Designing a minibinder against the phosphohistidine phosphatase SixA

The target is SixA from Verrucomicrobiota: MKLHLVRHAAASDIAPSDAERELTREGREQARIAGAALARLGATPNQILTSPLARARQTAAIIAQQLNFGNEVAVFDELLNDCSTAHLLRALKTFADASEIILVGHMPSLAEHLAVLIGSKNPEALSLGKASIASVELDDLRPGRAELRWFLRQKQLRLLAS

The starting binder is: SLEERVELVKKELRKRVSEYYKKNKVKKFDGFQKDQAEKIAKEVAKKYGLDSPEHDDTLHNLVTFAIFYLWRKVKGL

In silico complex, binder last:
């Protein structure tokens, strides 16, 4: 199984609530670039899962468009910053037969999840920029079972998408 | 040295993020709190000349430090 951990793209500070903060024009372009780069890297996800927050759902939707994803993007509350890695991994077991999953979430929890998956004790060394992507491969949804395939920031994703 | 400047920035970030946490009575870590931690980190990093393109990776790590520091404060760690 391949997992792609995506941090949501740049969002506006102006909204009625944090949950309703939407992507900026720059954020939408970042998400398009991330999706285009995933397409160039040959990504063919079976599932795209997103946090319920507007900026994450919008990032996931743009990536889904770039990949011509034929299913609905699913909302996954376990991708919120308040959810533990243990809860996320337990919830992902319902997708254990999927070959490739995109997860759209937030810092700092995504770096914590990545660190746990690859057996690192230093999640701060694995920090994702806005619309950056970390890709891992694993055969078991347990701590320390994932191999890091690549970790790319927007600068590298732009080069791939161009 | 770059390493000395990084340690000075981290020391100031611990102080400023802790002050922000207390003044604003932060009870939940949301996207607004994350953006405020990032803003504080960029301001302090600029003070020490770490905002140029040649320091992009260092700036990213300092922003990360501030975000994790605030997040851990909210979690009670």
């Amino acid at each position: 199984m391949k997992l792609h951990l995506v941090r949501h793209a740049a969002a506006s500070d102006i909204a009625p609530s944090d949950a309703e903060r939407e992507l900026t024009r720059e954020g939408r372009e970042q998400a398009r670039i991330a999706g285009a780069a995933l397409a160039r890297l040959g990504a063919t996800p079976n599932q795209i899962l997103t946090s319920p927050l507007a900026r994450a759902r919008q990032t996931a939707a743009i990536i889904a468009q770039q990949l011509n994803f034929g299913n609905e993007v699913a909302v996954f509350d376990e991708l919120l910053n308040d959810c533990s890695t243990a809860h996320l991994l337990r919830a992902l077991k319902t997708f254990a037969d999927a070959s490739e999953i995109i997860l759209v979430g937030h810092m700092p929890s995504l770096a914590e999840h990545l660190a746990v998956l690859i057996g690192s004790k230093n999640p701060e060394a694995l920090s994702l920029g806005k619309a950056s992507i970390a890709s891992v491969e694993l055969d078991d949804l347990r701590p320390g079972r994932a191999e890091l395939r690549w970790f790319l920031r927007q600068k590298q994703l732009r080069l791939l998408a161009s | 040295s770059l390493e000395e400047r990084v340690e000075l920035v981290k020391k100031e970030l611990r102080k400023r993020v802790s002050e922000y946490y207390k003044k604003n009575k932060v009870k939940k870590f949301d996207g607004f709190q994350k953006d405020q931690a990032e803003k504080i980190a960029k301001e302090v990093a600029k003070k020490y000349g770490l905002d140029s393109p040649e320091h992009d990776d260092t700036l990213h790590n300092l922003v990360t430090f501030a975000i994790f520091y605030l997040w851990r404060k909210v979690k009670g760690l």

All structures here are computed, and every shift in binding reflects how a prediction model rates that variant's interface, not a measurement.

What does p.His60Phe do in the binder's third helix? His60 lies against the target's Ser127 and Arg153 and hydrogen-bonds to the Ser127 backbone. Predicted affinity stays about the same, and the starting design is kept. Phenylalanine covers the same two residues without the hydrogen bond, and binder Thr64 also loses its bond to Ser127. These bonds seem to add little here.

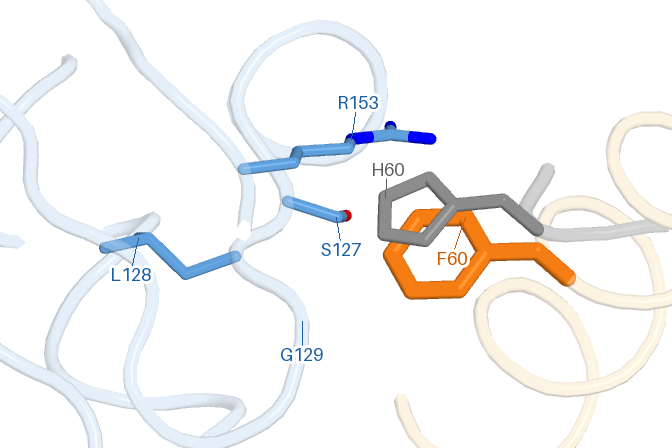
The p.His60Phe site, with the old side chain gray, the new one orange, and target Ser127, Leu128, Gly129 and Arg153 blue. The close-ups each come from a single predicted structure, whose polar contacts are dashed; the description keeps to bonds found in a majority of the models.

What follows from lengthening a nearby acid with p.Asp57Glu? Binder Asp57 forms a salt bridge with target Arg153. The change is computed to be neutral and is not adopted. Glutamate finds no lasting partner on the target, which suggests that the bridge is dispensable.

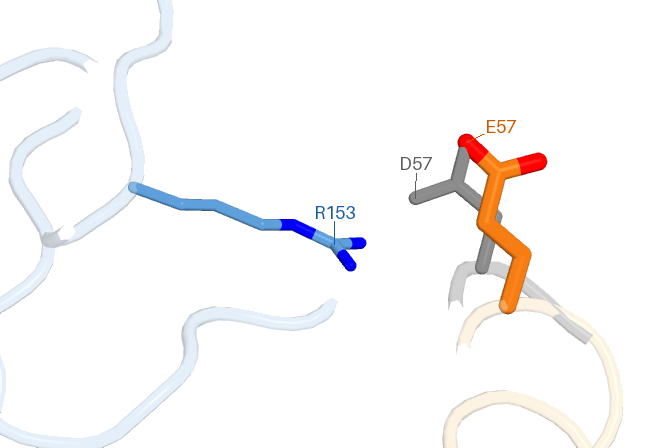
The p.Asp57Glu change beside target Arg153.

How does the binder respond to the charge reversal p.Asp30Lys? Its Asp30, in the loop before the second helix, rests against target Asp18 although both are negative. Predicted affinity decreases, so aspartate stays. The model cannot place this variant reliably, leaving no contacts to explain the result. Aspartate often caps the start of a helix, and that role might outweigh the repulsion.

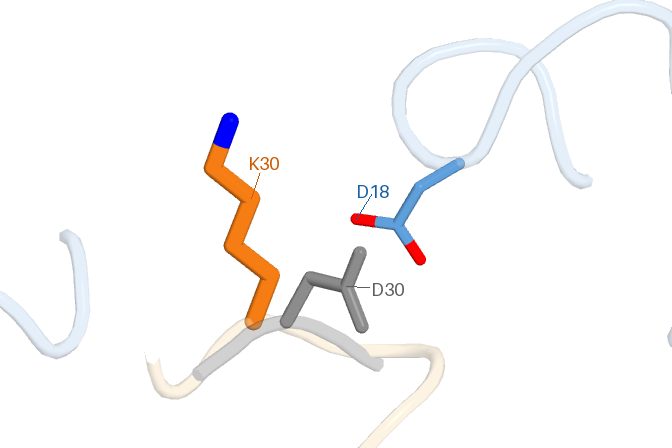
The p.Asp30Lys change with target Asp18.

What happens when p.Gly31Gln adds a side chain at the start of the second helix? The backbone of binder Gly31 hydrogen-bonds to target Asp18 and Arg21. Predicted affinity is lower, and glycine is retained. No dependable bound arrangement emerges. A side chain may obstruct the close approach that those backbone bonds require.

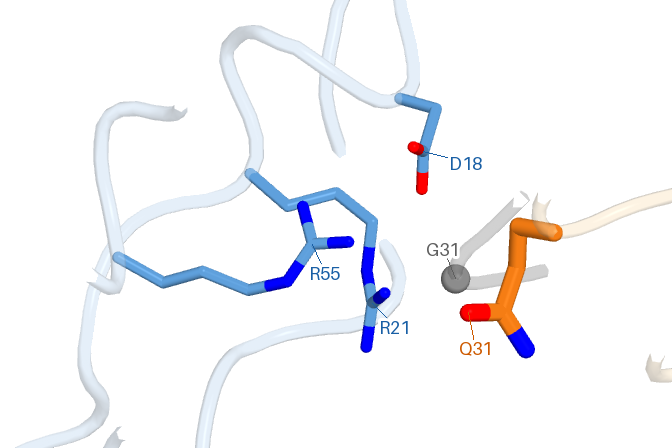
The p.Gly31Gln site with target Asp18, Arg21 and Arg55.

How do p.Phe32Tyr and p.Asp57Lys fare together? Binder Phe32, in the second helix, makes a backbone hydrogen bond to target Asp18, while Asp57 pairs with target Arg153. Predicted affinity hardly moves, and neither change is kept. Tyrosine only grazes Asp18, and lysine has no steady contact. The bridge from binder Asp35 to target Arg21 disappears, as does the bond from binder Thr64 to target Ser127. The Asp57 bridge again looks optional, although the two changes could mask each other.

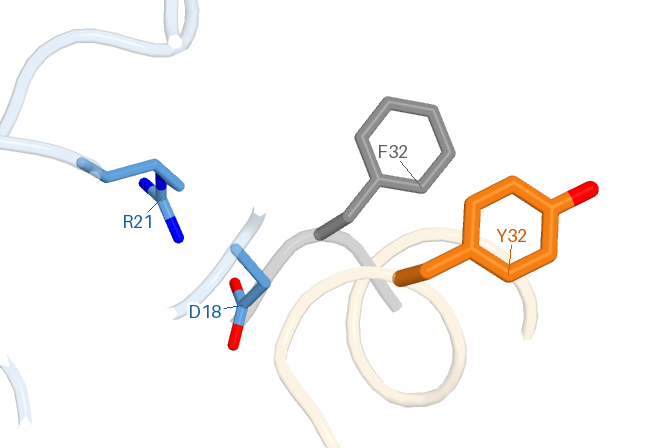
The p.Phe32Tyr change with target Asp18 and Arg21.

Does replacing a ring with a branched side chain, p.Phe65Ile, make a difference? Phe65, in the binder's third helix, just brushes target Glu124. Predicted affinity is essentially unchanged, so the starting design remains the best so far. Isoleucine makes no persistent contact. Elsewhere, binder His60 gains a hydrogen bond to target Ser127, and binder Phe68 comes away from target Met107. Position 65 appears peripheral.

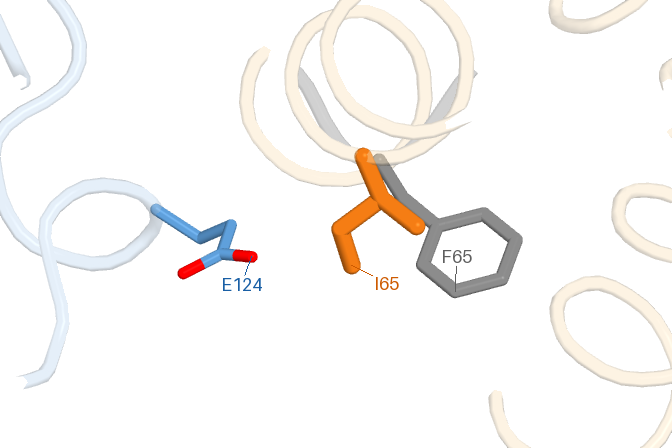
The p.Phe65Ile change near target Glu124.

What comes of a larger ring, p.Phe32Trp? Binder Phe32 engages the target through its backbone bond to Asp18. Predicted affinity increases sharply, and this becomes the best design so far. Tryptophan settles against target Asp13, Ser17, Asp18 and Arg21. Its broad indole probably covers surface that phenylalanine and tyrosine cannot reach. Even a charged patch can suit such a ring, since arginine offers a flat face and a stretch of carbon chain.

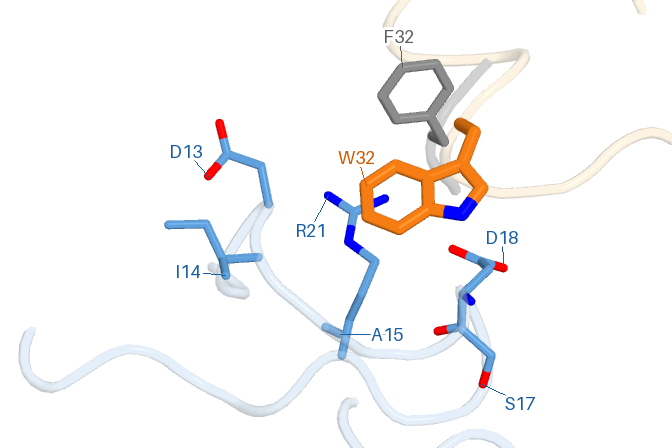
The p.Phe32Trp site among target Asp13, Ile14, Ala15, Ser17, Asp18 and Arg21.

With Trp32 in place, what is the effect of removing two acids through p.Asp30Asn and p.Asp35Phe? Binder Asp30 touches target Asp18, and Asp35, in the second helix, bridges to target Arg21. The pair is computed to be strongly unfavorable and is dropped. The binder's placement becomes uncertain. A bulky ring may fit poorly beside Arg21, or asparagine may support the loop less well, but the two effects cannot be separated.

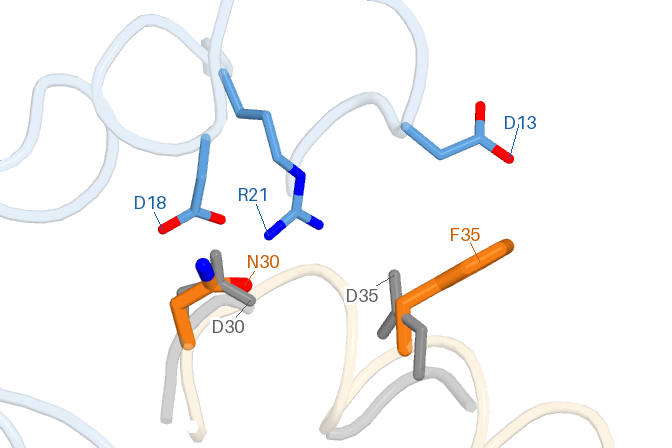
The p.Asp30Asn and p.Asp35Phe changes with target Asp13, Asp18 and Arg21.

What if both binder tryptophans are exchanged, by p.Trp32Arg and p.Trp71Tyr? Trp32 covers the patch around target Asp18 and Arg21. Trp71, in the third helix, lies against target Pro108, Ser109 and Glu112 and hydrogen-bonds to the Asn81 backbone. Predicted affinity is far lower, so both tryptophans stay. The model finds no convincing complex. Losing the ring at position 32 plausibly contributes, though either change could be responsible.

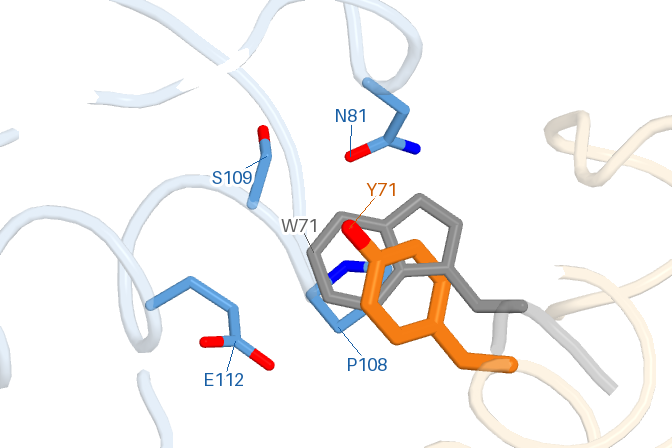
The p.Trp71Tyr change with target Asn81, Pro108, Ser109 and Glu112.

Where do p.Lys28Glu and p.Phe68Ile lead? Binder Lys28, in the loop, scarcely reaches target Asp82, whereas Phe68, in the third helix, nestles among target Met107, Pro108, Ala111, Pro123 and Glu124. Predicted affinity decreases steeply, and the variant is set aside. Its modelled contacts are too uncertain to read. Isoleucine may underfill this largely nonpolar patch, but a new acid near Asp82 could also hurt.

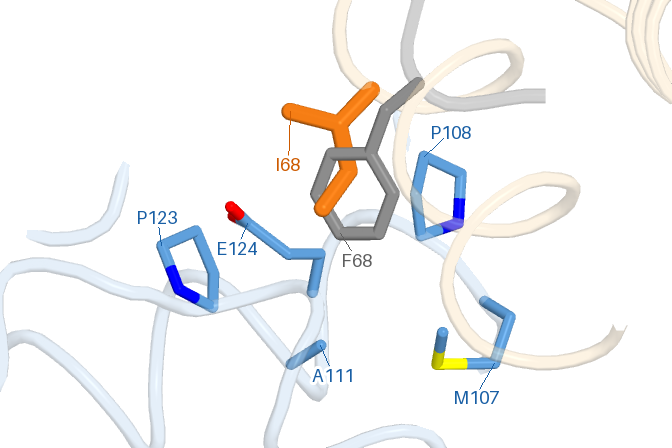
The p.Phe68Ile site with target Met107, Pro108, Ala111, Pro123 and Glu124.

How does p.Gly31Trp combine with p.Phe65Asn? In the best design so far, Gly31 makes a backbone bond to target Asp18, and Phe65 skims target Glu124. The combination is computed to be highly unfavorable and is not carried forward. Again there is no trustworthy placement. Crowding at position 31 would agree with the earlier glutamine result, although the asparagine's share is unknown.

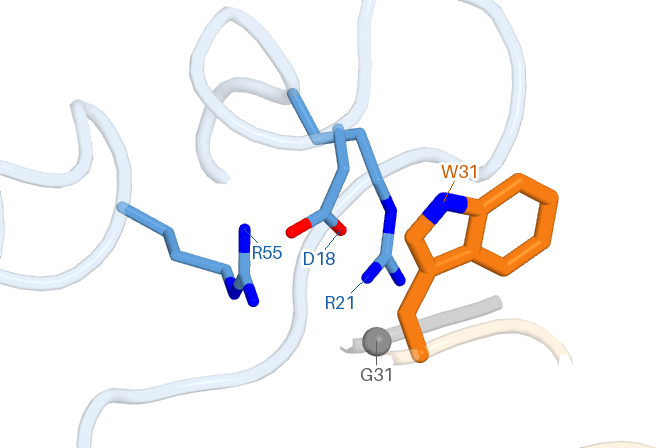
The p.Gly31Trp change with target Asp18, Arg21 and Arg55.

What does p.Trp71Tyr do by itself? Binder Trp71 bonds to the backbone of target Asn81 and covers Pro108, Ser109 and Glu112. Predicted affinity is much lower, leaving the best design so far as it is. Tyrosine preserves the Asn81 bond, still touches Pro108 and Glu112, and adds a hydrogen bond to Glu112, but it loses Ser109. These modest differences do not readily explain so large a drop.

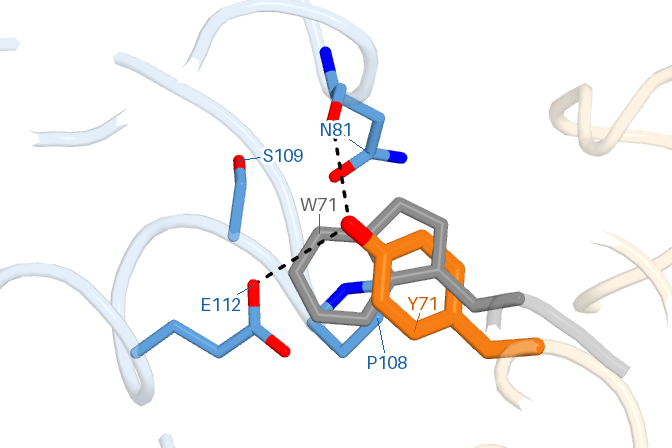
Target Asn81, Pro108, Ser109 and Glu112 around p.Trp71Tyr.

How is p.Phe65Leu received? Binder Phe65 has only a glancing contact with target Glu124. Predicted affinity decreases, and phenylalanine stays. Leucine sits more fully against Glu124, while binder Phe68 loses touch with target Met107. That same loss carries no predicted penalty in the earlier isoleucine variant, so the cause is unclear.

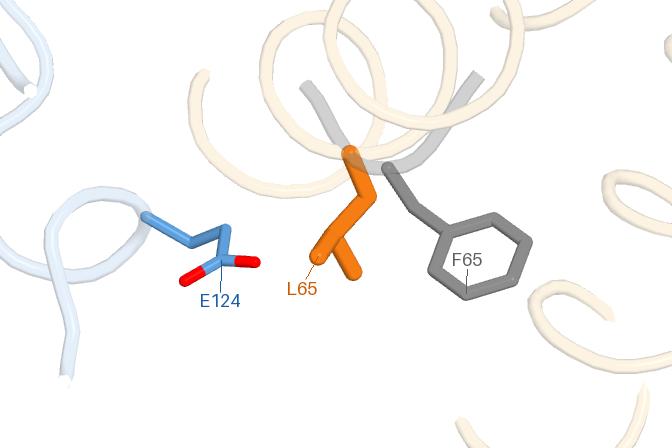
The p.Phe65Leu change beside target Glu124.

What results from pairing p.Lys34Glu with p.Trp71Tyr? Lys34, in the binder's second helix, is close to the likewise positive target Arg7, and Trp71 contacts target Asn81, Pro108, Ser109 and Glu112. Predicted affinity is higher, and both changes join Trp32 in the best design so far.

Glu34 forms a salt bridge with Arg7, while Tyr71 makes the same contacts as it does alone. Binder Glu38 also gains a bridge to target Lys130, and binder His60 a bond to the target's Ser127 backbone. Since the tyrosine alone is computed to be very unfavorable, the gain points to Glu34, probably because it turns repulsion into attraction. Glu34 is not tested alongside Trp71.

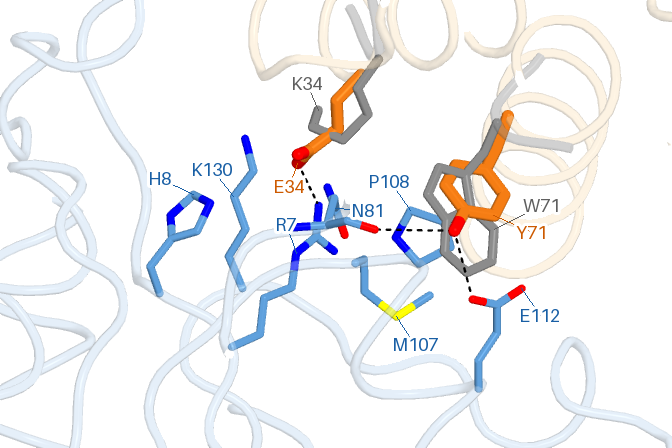
The p.Lys34Glu and p.Trp71Tyr changes with target residues including Arg7, Asn81, Pro108, Glu112 and Lys130.

Does the same reversal in the first helix, p.Lys22Glu, matter? Binder Lys22 has no regular contact with the target. Predicted affinity holds level, and the change is not kept. Glutamate is equally unengaged, presumably because no partner is within reach. Binder Arg72 stops resting against target Glu124, without evident cost.

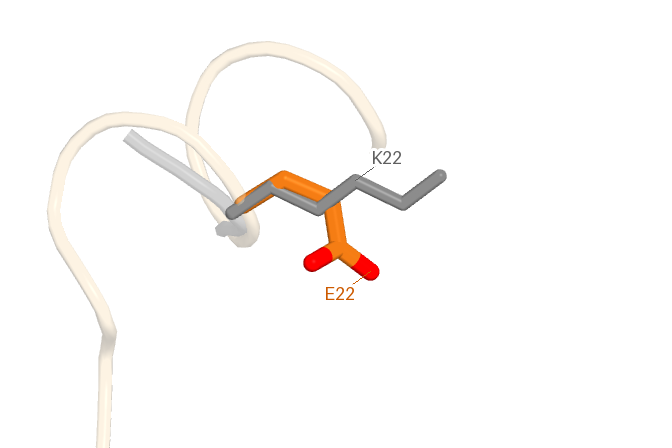
The p.Lys22Glu site, with no target residue near enough to draw.

What happens when p.Trp32Lys and p.Phe68Asn make two aromatic positions polar? Binder Trp32 now lies on target Asp13, Asp18 and Arg21, and Phe68 occupies the patch around target Pro108 and Pro123. Predicted affinity decreases greatly, so both rings are retained. Each replacement makes only faint contacts, and binder His60 and Thr64 lose hydrogen bonds to target Ser127. New links from binder Asp35 to target Lys130 and binder Asn61 to target Arg153 apparently cannot make up for the lost packing, though neither ring's share is isolated.

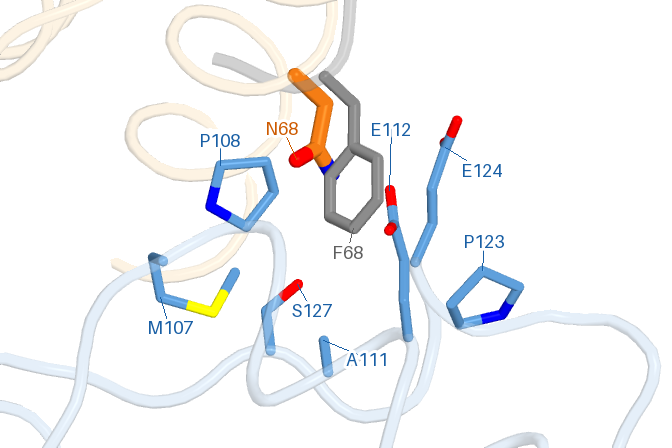
The p.Phe68Asn site with target residues including Met107, Pro108, Glu124 and Ser127.

How does a smaller, uncharged residue behave in p.Asp35Ser? Binder Asp35 forms a salt bridge with target Arg21. The change is computed to be about neutral, and aspartate remains. Serine hydrogen-bonds to target Asp13 instead. Binder Trp32 regains contact with target Ser17, while binder Tyr71 loses its bond to target Asn81. The gains and losses may simply cancel.

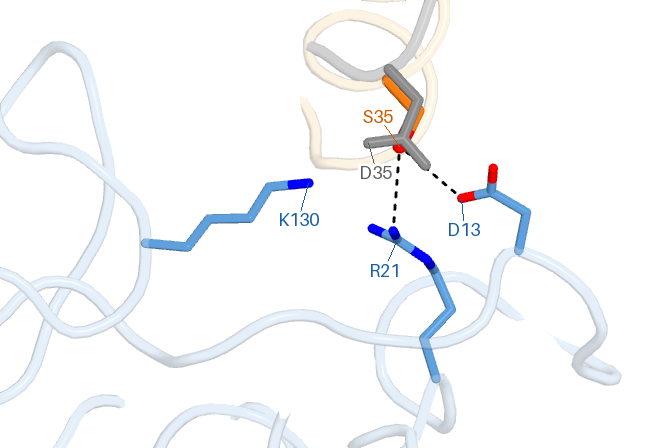
The p.Asp35Ser change with target Asp13, Arg21 and Lys130.

What is the effect of p.Thr64Asn in the third helix? Binder Thr64 touches target Glu124 and Ser127 and hydrogen-bonds to the latter. Predicted affinity increases, making this the best design so far. Asparagine lies against target Met107 and Ser127 without that bond. Binder His60 also loses a bond to Ser127, and binder Tyr71 parts from target Glu112. A better fit against Met107 may be the reason, but with these losses the contacts offer only a partial explanation.

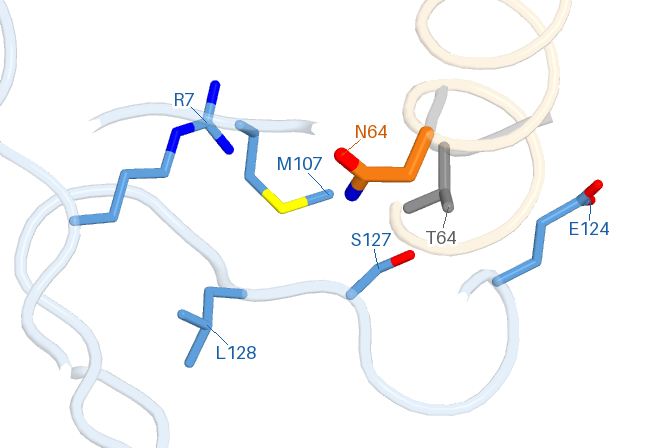
The p.Thr64Asn site with target Arg7, Met107, Glu124, Ser127 and Leu128.

What about a polar residue next door, p.Phe65Gln? Binder Phe65 still meets target Glu124 only lightly. Predicted affinity is much the same, and the change is not adopted. Glutamine touches Glu124 just as lightly, consistent with a position on the rim of the interface.

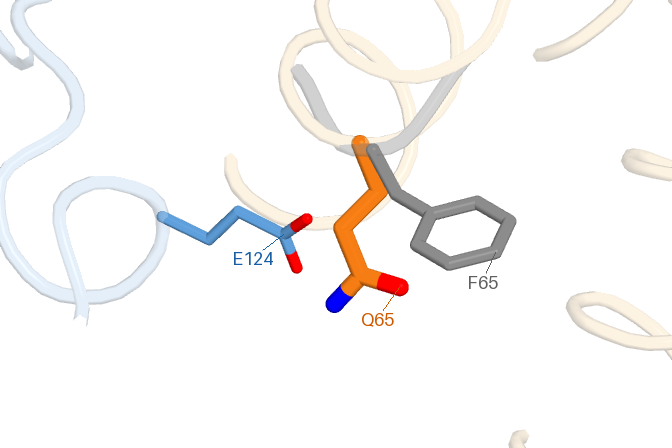
The p.Phe65Gln change near target Glu124.

The best design overall carries p.Phe32Trp, p.Lys34Glu, p.Thr64Asn and p.Trp71Tyr. Its predicted affinity is far higher than that of the starting binder, and its interface is modelled with confidence.

Its sequence is: SLEERVELVKKELRKRVSEYYKKNKVKKFDGWQEDQAEKIAKEVAKKYGLDSPEHDDTLHNLVNFAIFYLYRKVKGL

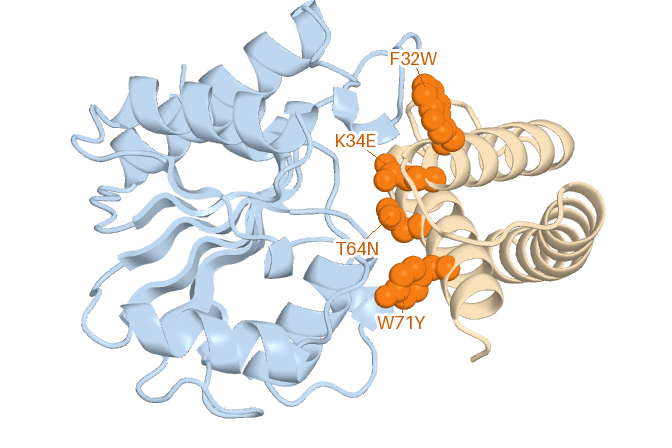
The whole final complex, with the target pale blue, the binder pale orange and the side chains that differ from the start as orange spheres.

The predictions favor a binder that holds SixA with aromatic rings on two helices. In the second helix, they favor tryptophan at position 32, spread over target Asp13, Asp18 and Arg21, and glutamate at 34, facing target Arg7. Just before these, Gly31 brings the backbone close to the target, and aspartate is preferred to lysine at 30 despite the neighboring target acid. Binder Asp35 and Glu38 pair with target Arg21 and Lys130, although serine serves about as well at 35 and position 38 is never varied.

In the third helix, the predictions favor asparagine at 64, against target Met107 and Ser127, and appear to favor phenylalanine at 68, on the patch around target Pro108, though that ring is only ever replaced alongside another change. Position 71 supplies a ring that can hydrogen-bond to the target's Asn81 backbone. The final design has tyrosine there, but the one direct comparison strongly favors tryptophan. Binder positions 22, 57 and 60 tolerate the replacements tried, and 65 accepts isoleucine or glutamine, though leucine lowers predicted affinity. Above all, the predictions argue against a bulky side chain at 31, a positive charge facing target Arg7, and giving up the aromatic rings at 32 and 68.